Antibody substitutions at a charged surface of a SPOR domain-containing protein

The site on this SPOR domain-containing protein from Alphaproteobacteria mixes arginines, acidic residues and a few hydrophobic side chains, mostly on loops. An antibody Fv binding here must offset the cost of stripping water from charged groups while fitting the nonpolar patches between them. All structures and binding outcomes described here come from computation, and none from experiment.

Target sequence: MTERRTERPLVIESIETPDGDRCVDIFRRADNTYGFEVYRRDLEDPSGWFPIGRHRFTNYESEDEARAAARQKIGWLP

Starting Fv: VH: EVQLVQSGAEVKKPGSSVKVSCKASGYSITRSLMHWVRQAPGQSLEWIGYIDPKDSETDYNQKFKNRATLTVDNPTNTAYMELSSLRSEDTAFYYCVNGLSVPRYWGQGTLVTVSS VL: DIQLTQSPSTLSASVGDRVTITCRASESLIEDGKNYLTWFQQKPGKAPKLLMYAADKLASGVPSRFSGSGSGTEFTLTISSLQPDDFATYYCQQGYDARWSFGQGTKVEVK

The predicted pose of the binder on its target:
Amino acid sequence: MTERRTERPLVIESIETPDGDRCVDIFRRADNTYGFEVYRRDLEDPSGWFPIGRHRFTNYESEDEARAAARQKIGWLP
Amino acid sequence: EVQLVQSGAEVKKPGSSVKVSCKASGYSITRSLMHWVRQAPGQSLEWIGYIDPKDSETDYNQKFKNRATLTVDNPTNTAYMELSSLRSEDTAFYYCVNGLSVPRYWGQGTLVTVSS
Amino acid sequence: DIQLTQSPSTLSASVGDRVTITCRASESLIEDGKNYLTWFQQKPGKAPKLLMYAADKLASGVPSRFSGSGSGTEFTLTISSLQPDDFATYYCQQGYDARWSFGQGTKVEVK
């Protein structure tokens, strides 16, 4: 299962829906593992993005593997 | 004022299904997730799952994954929870709850009684 | 999934008492300095009422005798001077992600 981490990962790409209330981040961690996470925000409450899933705790060895996993698990992702 | 108004109490036989509605007013359900939570009389709260009204994505507590179905009808601002193959232990108050991290808005609850 | 354990399960108290309820999470609930722990009050026959969010922030309209503390995996709800309206059941909830969990509840009863 996923490990909790204290370091903020480097966001490689943030893929946002046109209406601006959902996004997926593809990121790299300091140990050179990769991950992704899906976020939601309430556009009438600008407090920020909330992570919906537990995807960010899964380690991938490459950016391509993380992107493939994101496309498999997140239906709206192109 | 935000209100979540649920359908009325139901009495069901074992093996049947129930569908509870949750109509929102003063708030578009597409702004957030709609969760469903139940509470058997005298017991603690139990999370059933959520639906995202924007894309109909769902996630369920594994306990309910094969019996619960969450849907929305965005034009009527209404969410639905259907629970199939009912058993006596499904007797509970069922709540719709709107929120991301914080359960912000609660419906009034719907008592579903399953009796033989 | 994240499990929440409350203690005590039942607490007998008198008006004026200081009441402390603990919630322990099986995994840390903090991310970017924010604790995703919420407290609710529930009276018989009613839906839960939001009491505290983000561990220590008081919900609108909630009396200041309620306070919250804790971080990570250990959290506390305190009622500084119990009032008659405070006899109820209290729940903690985690919203660290959208797969919510609830503690089993703490019933605060008249001694």

Residues are numbered sequentially along each chain, not by an antibody numbering scheme. Each design is compared with the working design, the best so far, which is initially the starting Fv.

Design 1 combines heavy-chain S32N and L100R. S32, in CDR-H1, grazes target R40, while L100, in CDR-H3, packs against target R40, R41 and F50. The pair is predicted to impair binding greatly and is dropped. No reliable pose emerges. An arginine facing two target arginines is a plausible cause, but its effect cannot be separated from that of N32.

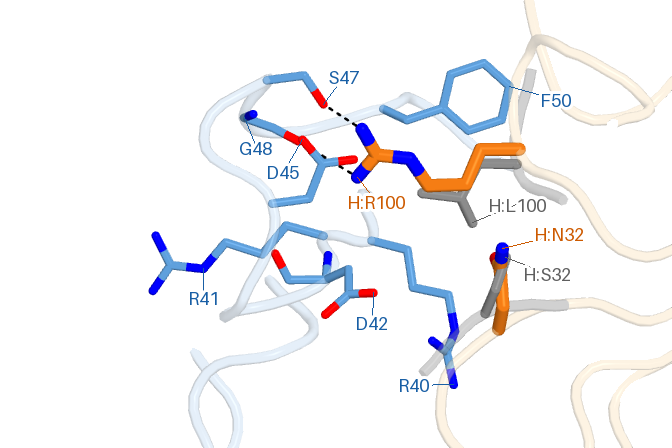
Heavy-chain L100R and S32N near target R40, R41 and F50, with old side chains in gray, new ones in orange and target residues in blue. Here and below, any dashes link polar atoms that lie close in one sampled model; the text counts only contacts that most of the models share.

Design 2 makes light-chain S28E in CDR-L1, where the serine has a backbone hydrogen bond to target R4. Predicted binding is essentially unchanged, and the serine stays. The glutamate only brushes target R5 and forms no salt bridge, so nearby positive charge seems insufficient to make an added acid useful.

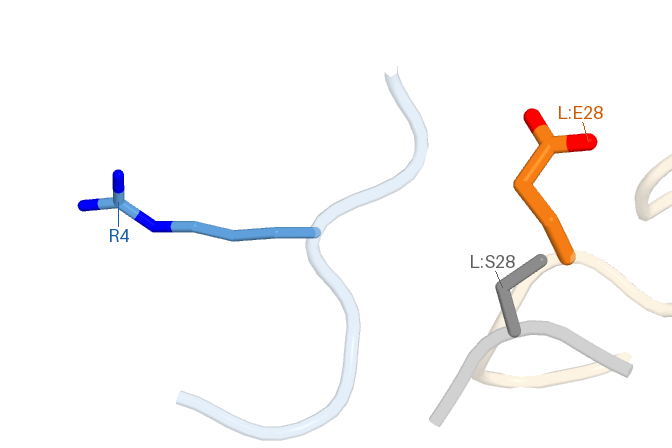
Light-chain S28E beside target R4.

Design 3 pairs light-chain D32W and Y96W. D32, in CDR-L1, forms a salt bridge with target R8; Y96, in CDR-L3, hydrogen-bonds to target R4 and packs against R4 and F57. This is a better predicted binder and becomes the working design. W32 lies against target R8, P9 and Y39 and hydrogen-bonds to the E7 backbone, while W96 retains the tyrosine's packing. Light-chain D97 also gains a salt bridge with target R56. Broad ring contact may outweigh the lost polar pairings, although neither substitution is isolated.

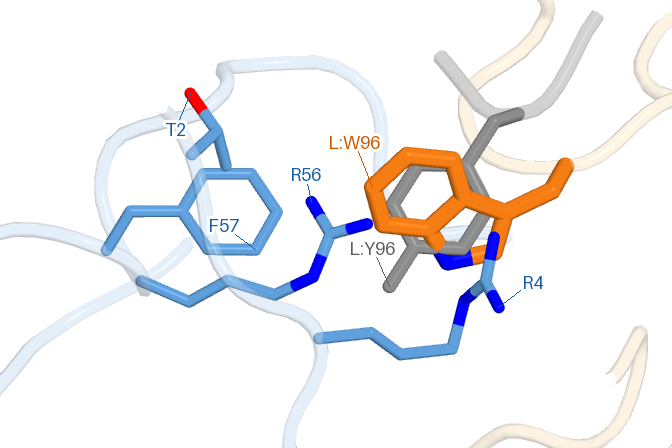
Light-chain Y96W with target R4, R56 and F57.

Design 4 introduces heavy-chain R31E and S32D in CDR-H1. In the working design, R31 has a backbone hydrogen bond to target R40, and S32 lightly contacts R40 and D42. The result is a much poorer predicted binder and is discarded. E31 barely reaches target R40 and L43, and D32 rests on L43. Salt bridges from heavy-chain R104 to target D45 and from light-chain E27 to target R4 disappear. The two acids are probably repelled by the target loop bearing D42, E44 and D45.

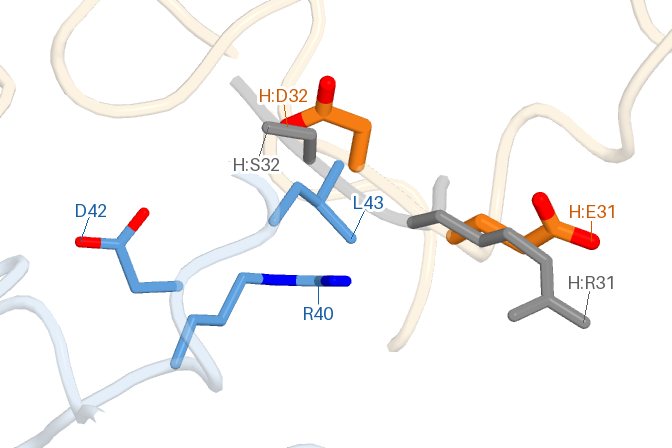
Heavy-chain R31E and S32D with target R40, D42 and L43.

Design 5 carries light-chain W32N and W96Y, replacing the tryptophan against target R8, P9 and Y39 and the one against R4 and F57. These substitutions are predicted to impair binding, so both tryptophans remain. Y96 recovers its hydrogen bond to target R4, but N32 scarcely contacts R8, and light-chain D97 loses its salt bridge with target R56. Reduced packing at position 32 is a likely contributor.

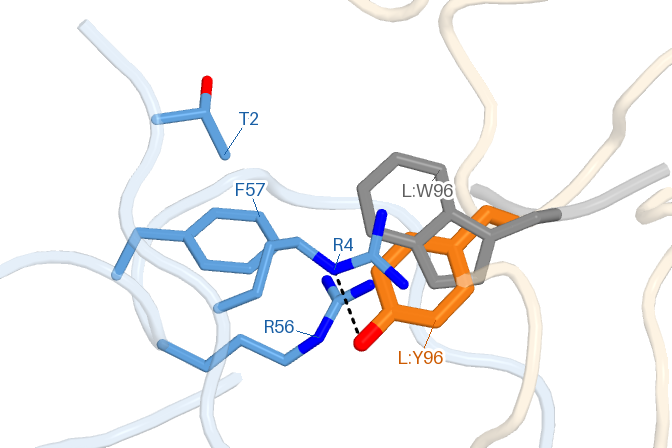
Light-chain W96Y with target R4, R56 and F57.

Design 6 makes light-chain S28I, replacing the serine whose backbone bonds to target R4. This substitution is predicted to improve binding and enters the working design. The backbone bond now goes to target R5, and light-chain W32 gains one to target R8. Isoleucine shows no packing of its own to explain the gain. Its branched side chain may shape CDR-L1 in a way that serine and glutamate do not.

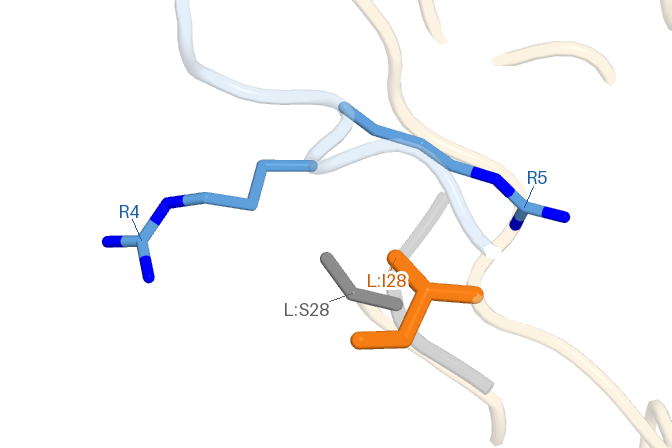
Light-chain S28I with target R4 and R5.

Design 7 joins heavy-chain S101G with light-chain W32N. S101, in CDR-H3, packs against target F50; W32 covers target R8 and P9 and hydrogen-bonds to the nearby backbone. The combination is a poorer predicted binder and is not retained. G101 hardly contacts F50, N32 offers only a hydrogen bond to R8, and light-chain E31 and D97 both lose salt bridges with target R56. Both designs containing N32 thus fall behind, which suggests a role for the large ring, though each includes a second substitution.

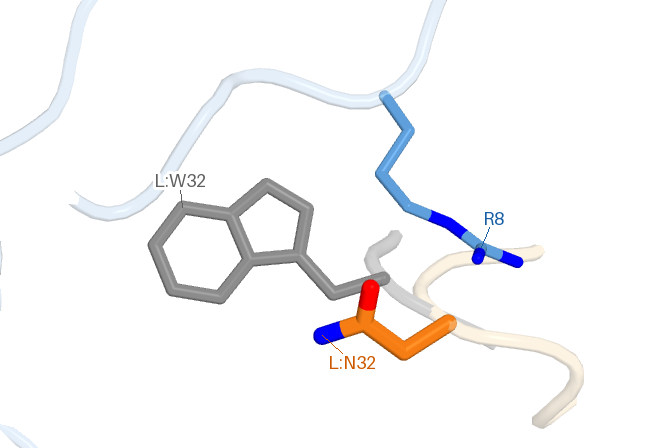
Light-chain W32N beside target R8, with the old binder laid onto the new pose.

Design 8 combines heavy-chain Y50W in CDR-H2 with light-chain K34Y in CDR-L1. Y50 hydrogen-bonds to the backbone of target I52, while K34 bonds to the backbone of target S47 and W49 and packs against F50. The pair is predicted to improve binding and is carried forward. W50 now packs against I52 and Y34 against F50. Aromatic contact with these hydrophobic residues appears to be worth more than the lost hydrogen bonds, but the share of each substitution is unknown.

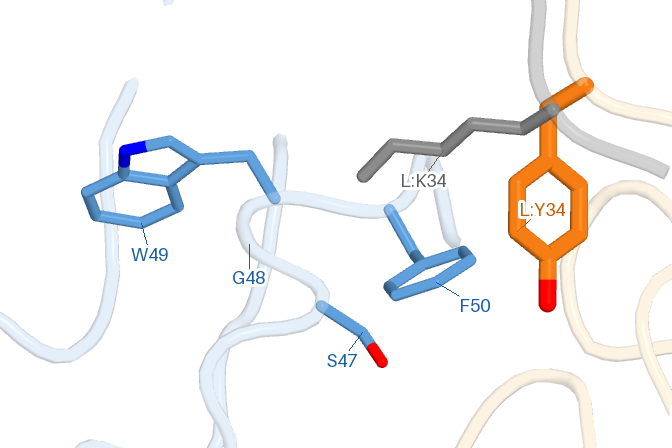
Light-chain K34Y with target S47, W49 and F50.

Design 9 tests heavy-chain D52S and light-chain Y34L. D52, in CDR-H2, forms a salt bridge with target R40, and Y34 lies on target F50. The design is a poorer predicted binder and is set aside. S52 keeps only a hydrogen bond to R40, L34 still contacts F50, and heavy-chain W50 leaves target I52. The lost charge pair may be responsible, as may the smaller side chain on F50.

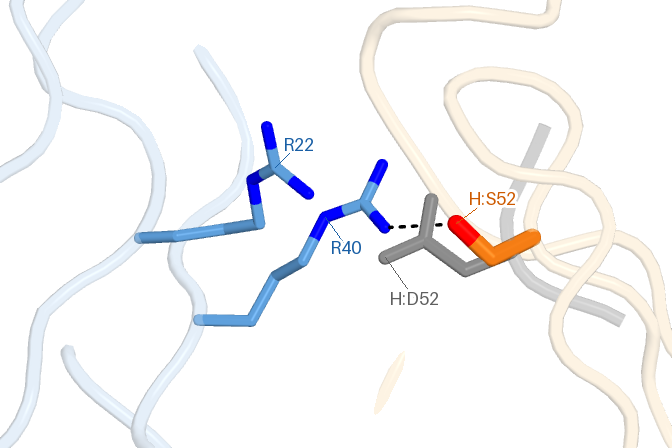
Heavy-chain D52S with target R22 and R40.

Design 10 makes light-chain W96D and R99E in CDR-L3. W96 packs against target R5 and F57, and R99 lies against target R54 despite their like charges. Predicted binding stays about level, and neither substitution is adopted. D96 forms salt bridges with target R4, R54 and R56, and E99 with R54. These pairings may only just repay the lost ring packing and the cost of desolvating the acids.

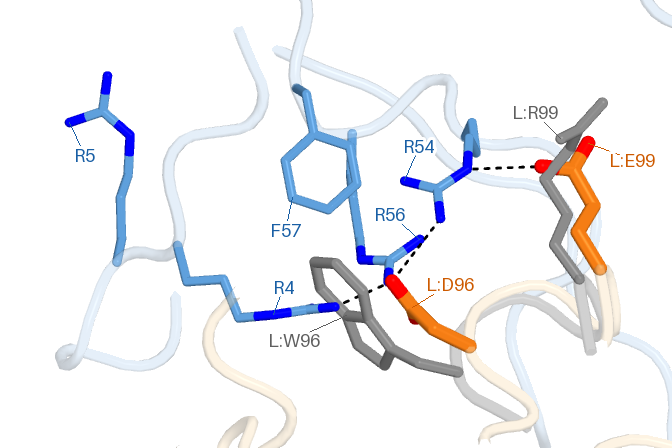
Light-chain W96D and R99E with target R4, R5, R54, R56 and F57.

Design 11 pairs heavy-chain T30G in CDR-H1 with light-chain Y36H in CDR-L1. T30 has a backbone hydrogen bond to target R40, and Y36 packs against target F50. Predicted binding changes little, leaving the working design as it is. Both contacts survive, presumably because the backbone bond needs no side chain and histidine still presents a ring.

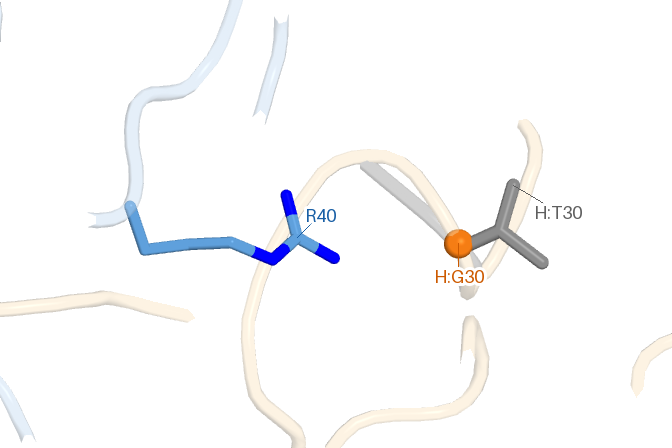
Heavy-chain T30G beside target R40.

Design 12 makes light-chain R99Y, replacing the arginine against target R54. The substitution is roughly neutral for predicted binding and is not kept. Tyrosine packs against R54 without the like charge, suggesting that repulsion there costs little.

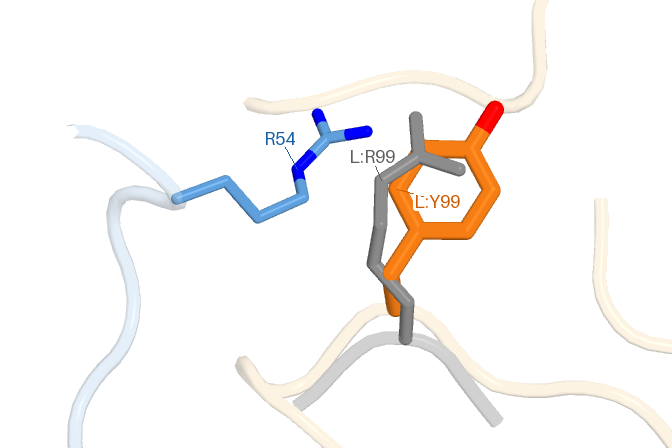
Light-chain R99Y beside target R54.

Design 13 makes light-chain D97E in CDR-L3. D97 packs against target P51 and R54, hydrogen-bonds to the R54 backbone and forms a salt bridge with R56, while sitting close to the acidic E37. The substitution is predicted to impair binding and is dropped. Glutamate keeps the polar contacts and remains near E37, but loses P51. With the charge unchanged, the extra methylene probably fits this crowded spot less well.

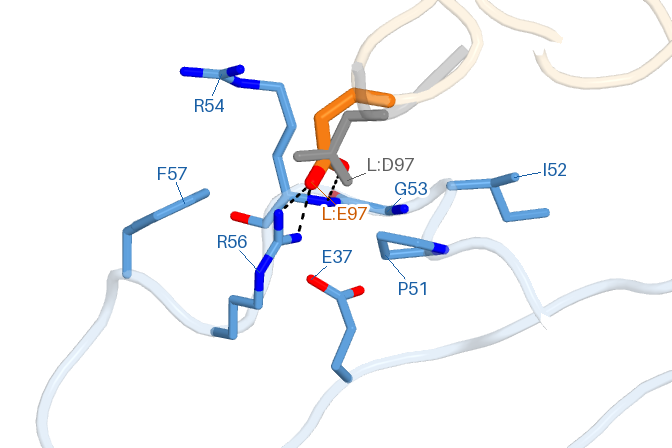
Light-chain D97E among target E37, P51, R54 and R56.

Design 14 combines light-chain I30S and D97E. I30, in CDR-L1, only grazes target R5, while D97 sits among target P51, R54 and R56. This is a far poorer predicted binder and is discarded. S30 brushes target R4; E97 packs against target P51, R54 and F57 and keeps the R56 salt bridge, but lacks the bond to the R54 backbone. The loss exceeds that from D97E alone, so I30 may support its loop despite making little direct contact.

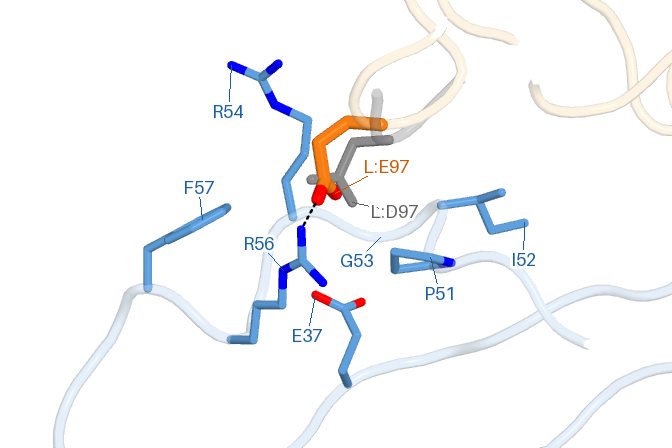
Light-chain D97E with target P51, R54, R56 and F57.

Design 15 combines light-chain D97E and R99Y, replacing two residues that lie against target R54. Together they are predicted to impair binding, and the working design stands. Y99 packs against R54, while E97 keeps the aspartate's contacts, including target P51, and adds a bond to the G53 backbone. The contacts do not explain the decline, but the single substitutions point to D97E.

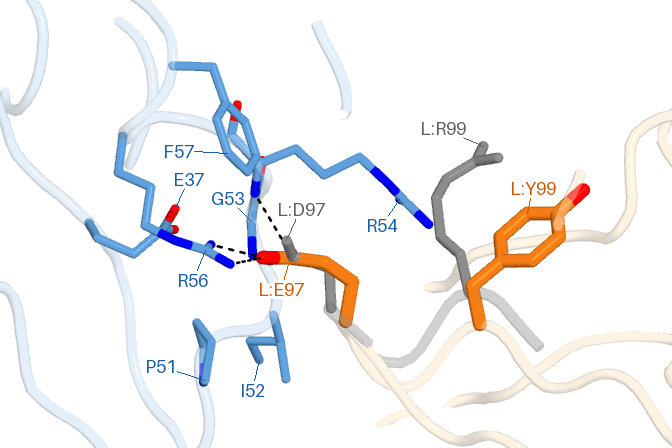
Light-chain D97E and R99Y with target P51, G53, R54 and R56.

Design 16 introduces heavy-chain S101T and R104Y in CDR-H3. S101 contacts target F50, and R104 forms a salt bridge with target D45. The result is a poorer predicted binder and is not pursued. T101 stays on F50, whereas Y104 hydrogen-bonds to target D42 and packs against D42 and E44. Heavy-chain R31 loses its packing on both and its D42 salt bridge. Weaker charge pairing with the acidic loop is a likely cause, though T101 may contribute.

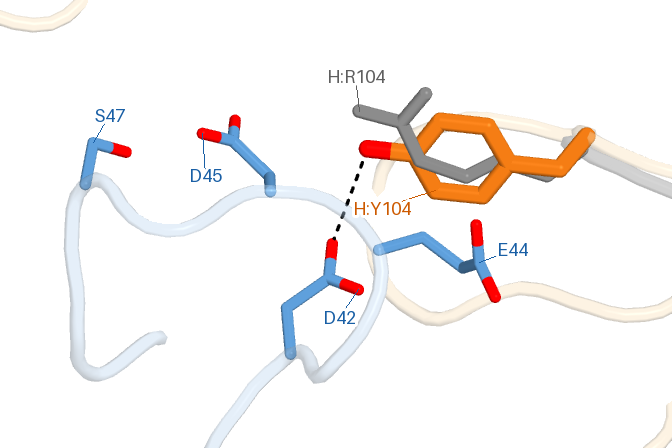
Heavy-chain R104Y with target D42, E44 and D45.

Design 17 makes heavy-chain L100Q, replacing the leucine against target R40, R41 and F50. This substitution is predicted to impair binding, and the leucine stays. Glutamine contacts R40 and F50 but loses R41. The position seems to prefer a nonpolar side chain, consistent with the outcome for the design containing L100R.

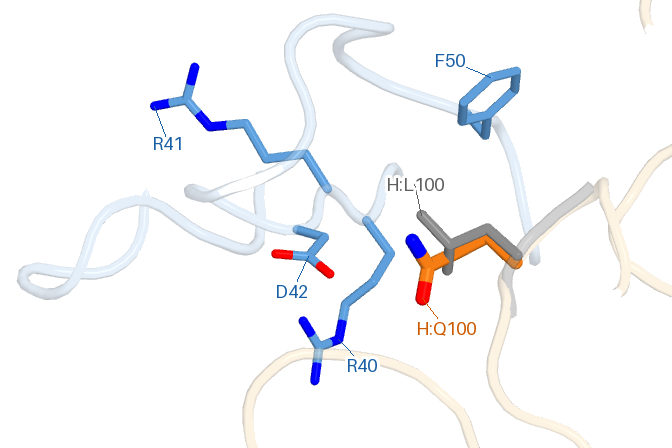
Heavy-chain L100Q with target R40, R41 and F50.

Design 8 is the best overall and a much better predicted binder than the starting Fv, with a confidently modelled interface. It carries heavy-chain Y50W and light-chain S28I, D32W, K34Y and Y96W.

Final Fv: VH: EVQLVQSGAEVKKPGSSVKVSCKASGYSITRSLMHWVRQAPGQSLEWIGWIDPKDSETDYNQKFKNRATLTVDNPTNTAYMELSSLRSEDTAFYYCVNGLSVPRYWGQGTLVTVSS VL: DIQLTQSPSTLSASVGDRVTITCRASEILIEWGYNYLTWFQQKPGKAPKLLMYAADKLASGVPSRFSGSGSGTEFTLTISSLQPDDFATYYCQQGWDARWSFGQGTKVEVK

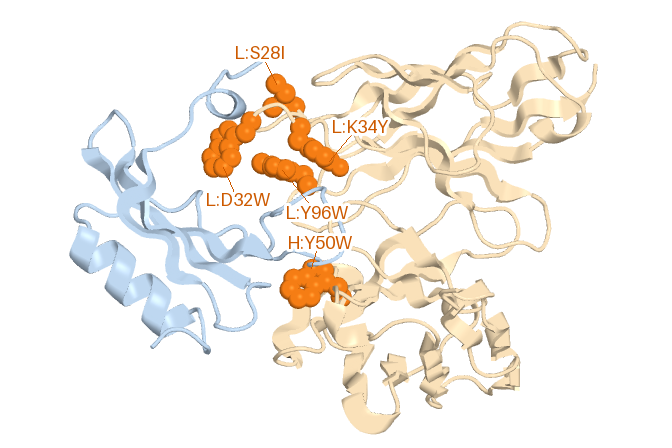
The whole final complex, with the target in pale blue, the binder in pale orange and side chains that differ from the start as orange spheres.

The predictions favor nonpolar and aromatic packing on this charged target: heavy-chain L100 and light-chain Y34 and Y36 around target F50, heavy-chain W50 on target I52, and light-chain W32 on target R8 and P9. Light-chain W96 covers target R5 and F57, although acids at positions 96 and 99 together do about as well. Isoleucine is preferred at light-chain 28 and probably at 30.

They also favor retaining specific charge pairs: heavy-chain R31 and R104 at the target's D42–D45 loop, heavy-chain D52 at target R40, and the short light-chain D97 at target R56. Heavy-chain K54 and D55 pair with target D19 and D21, and with R22, respectively, but were never varied. Heavy-chain 30 and light-chain 99 tolerate the substitutions tried, as does light-chain 36 with histidine. The predictions argue against acids at heavy-chain 31 and 32 together, polar residues at heavy-chain 100 and glutamate at light-chain 97, and probably against shrinking light-chain W32.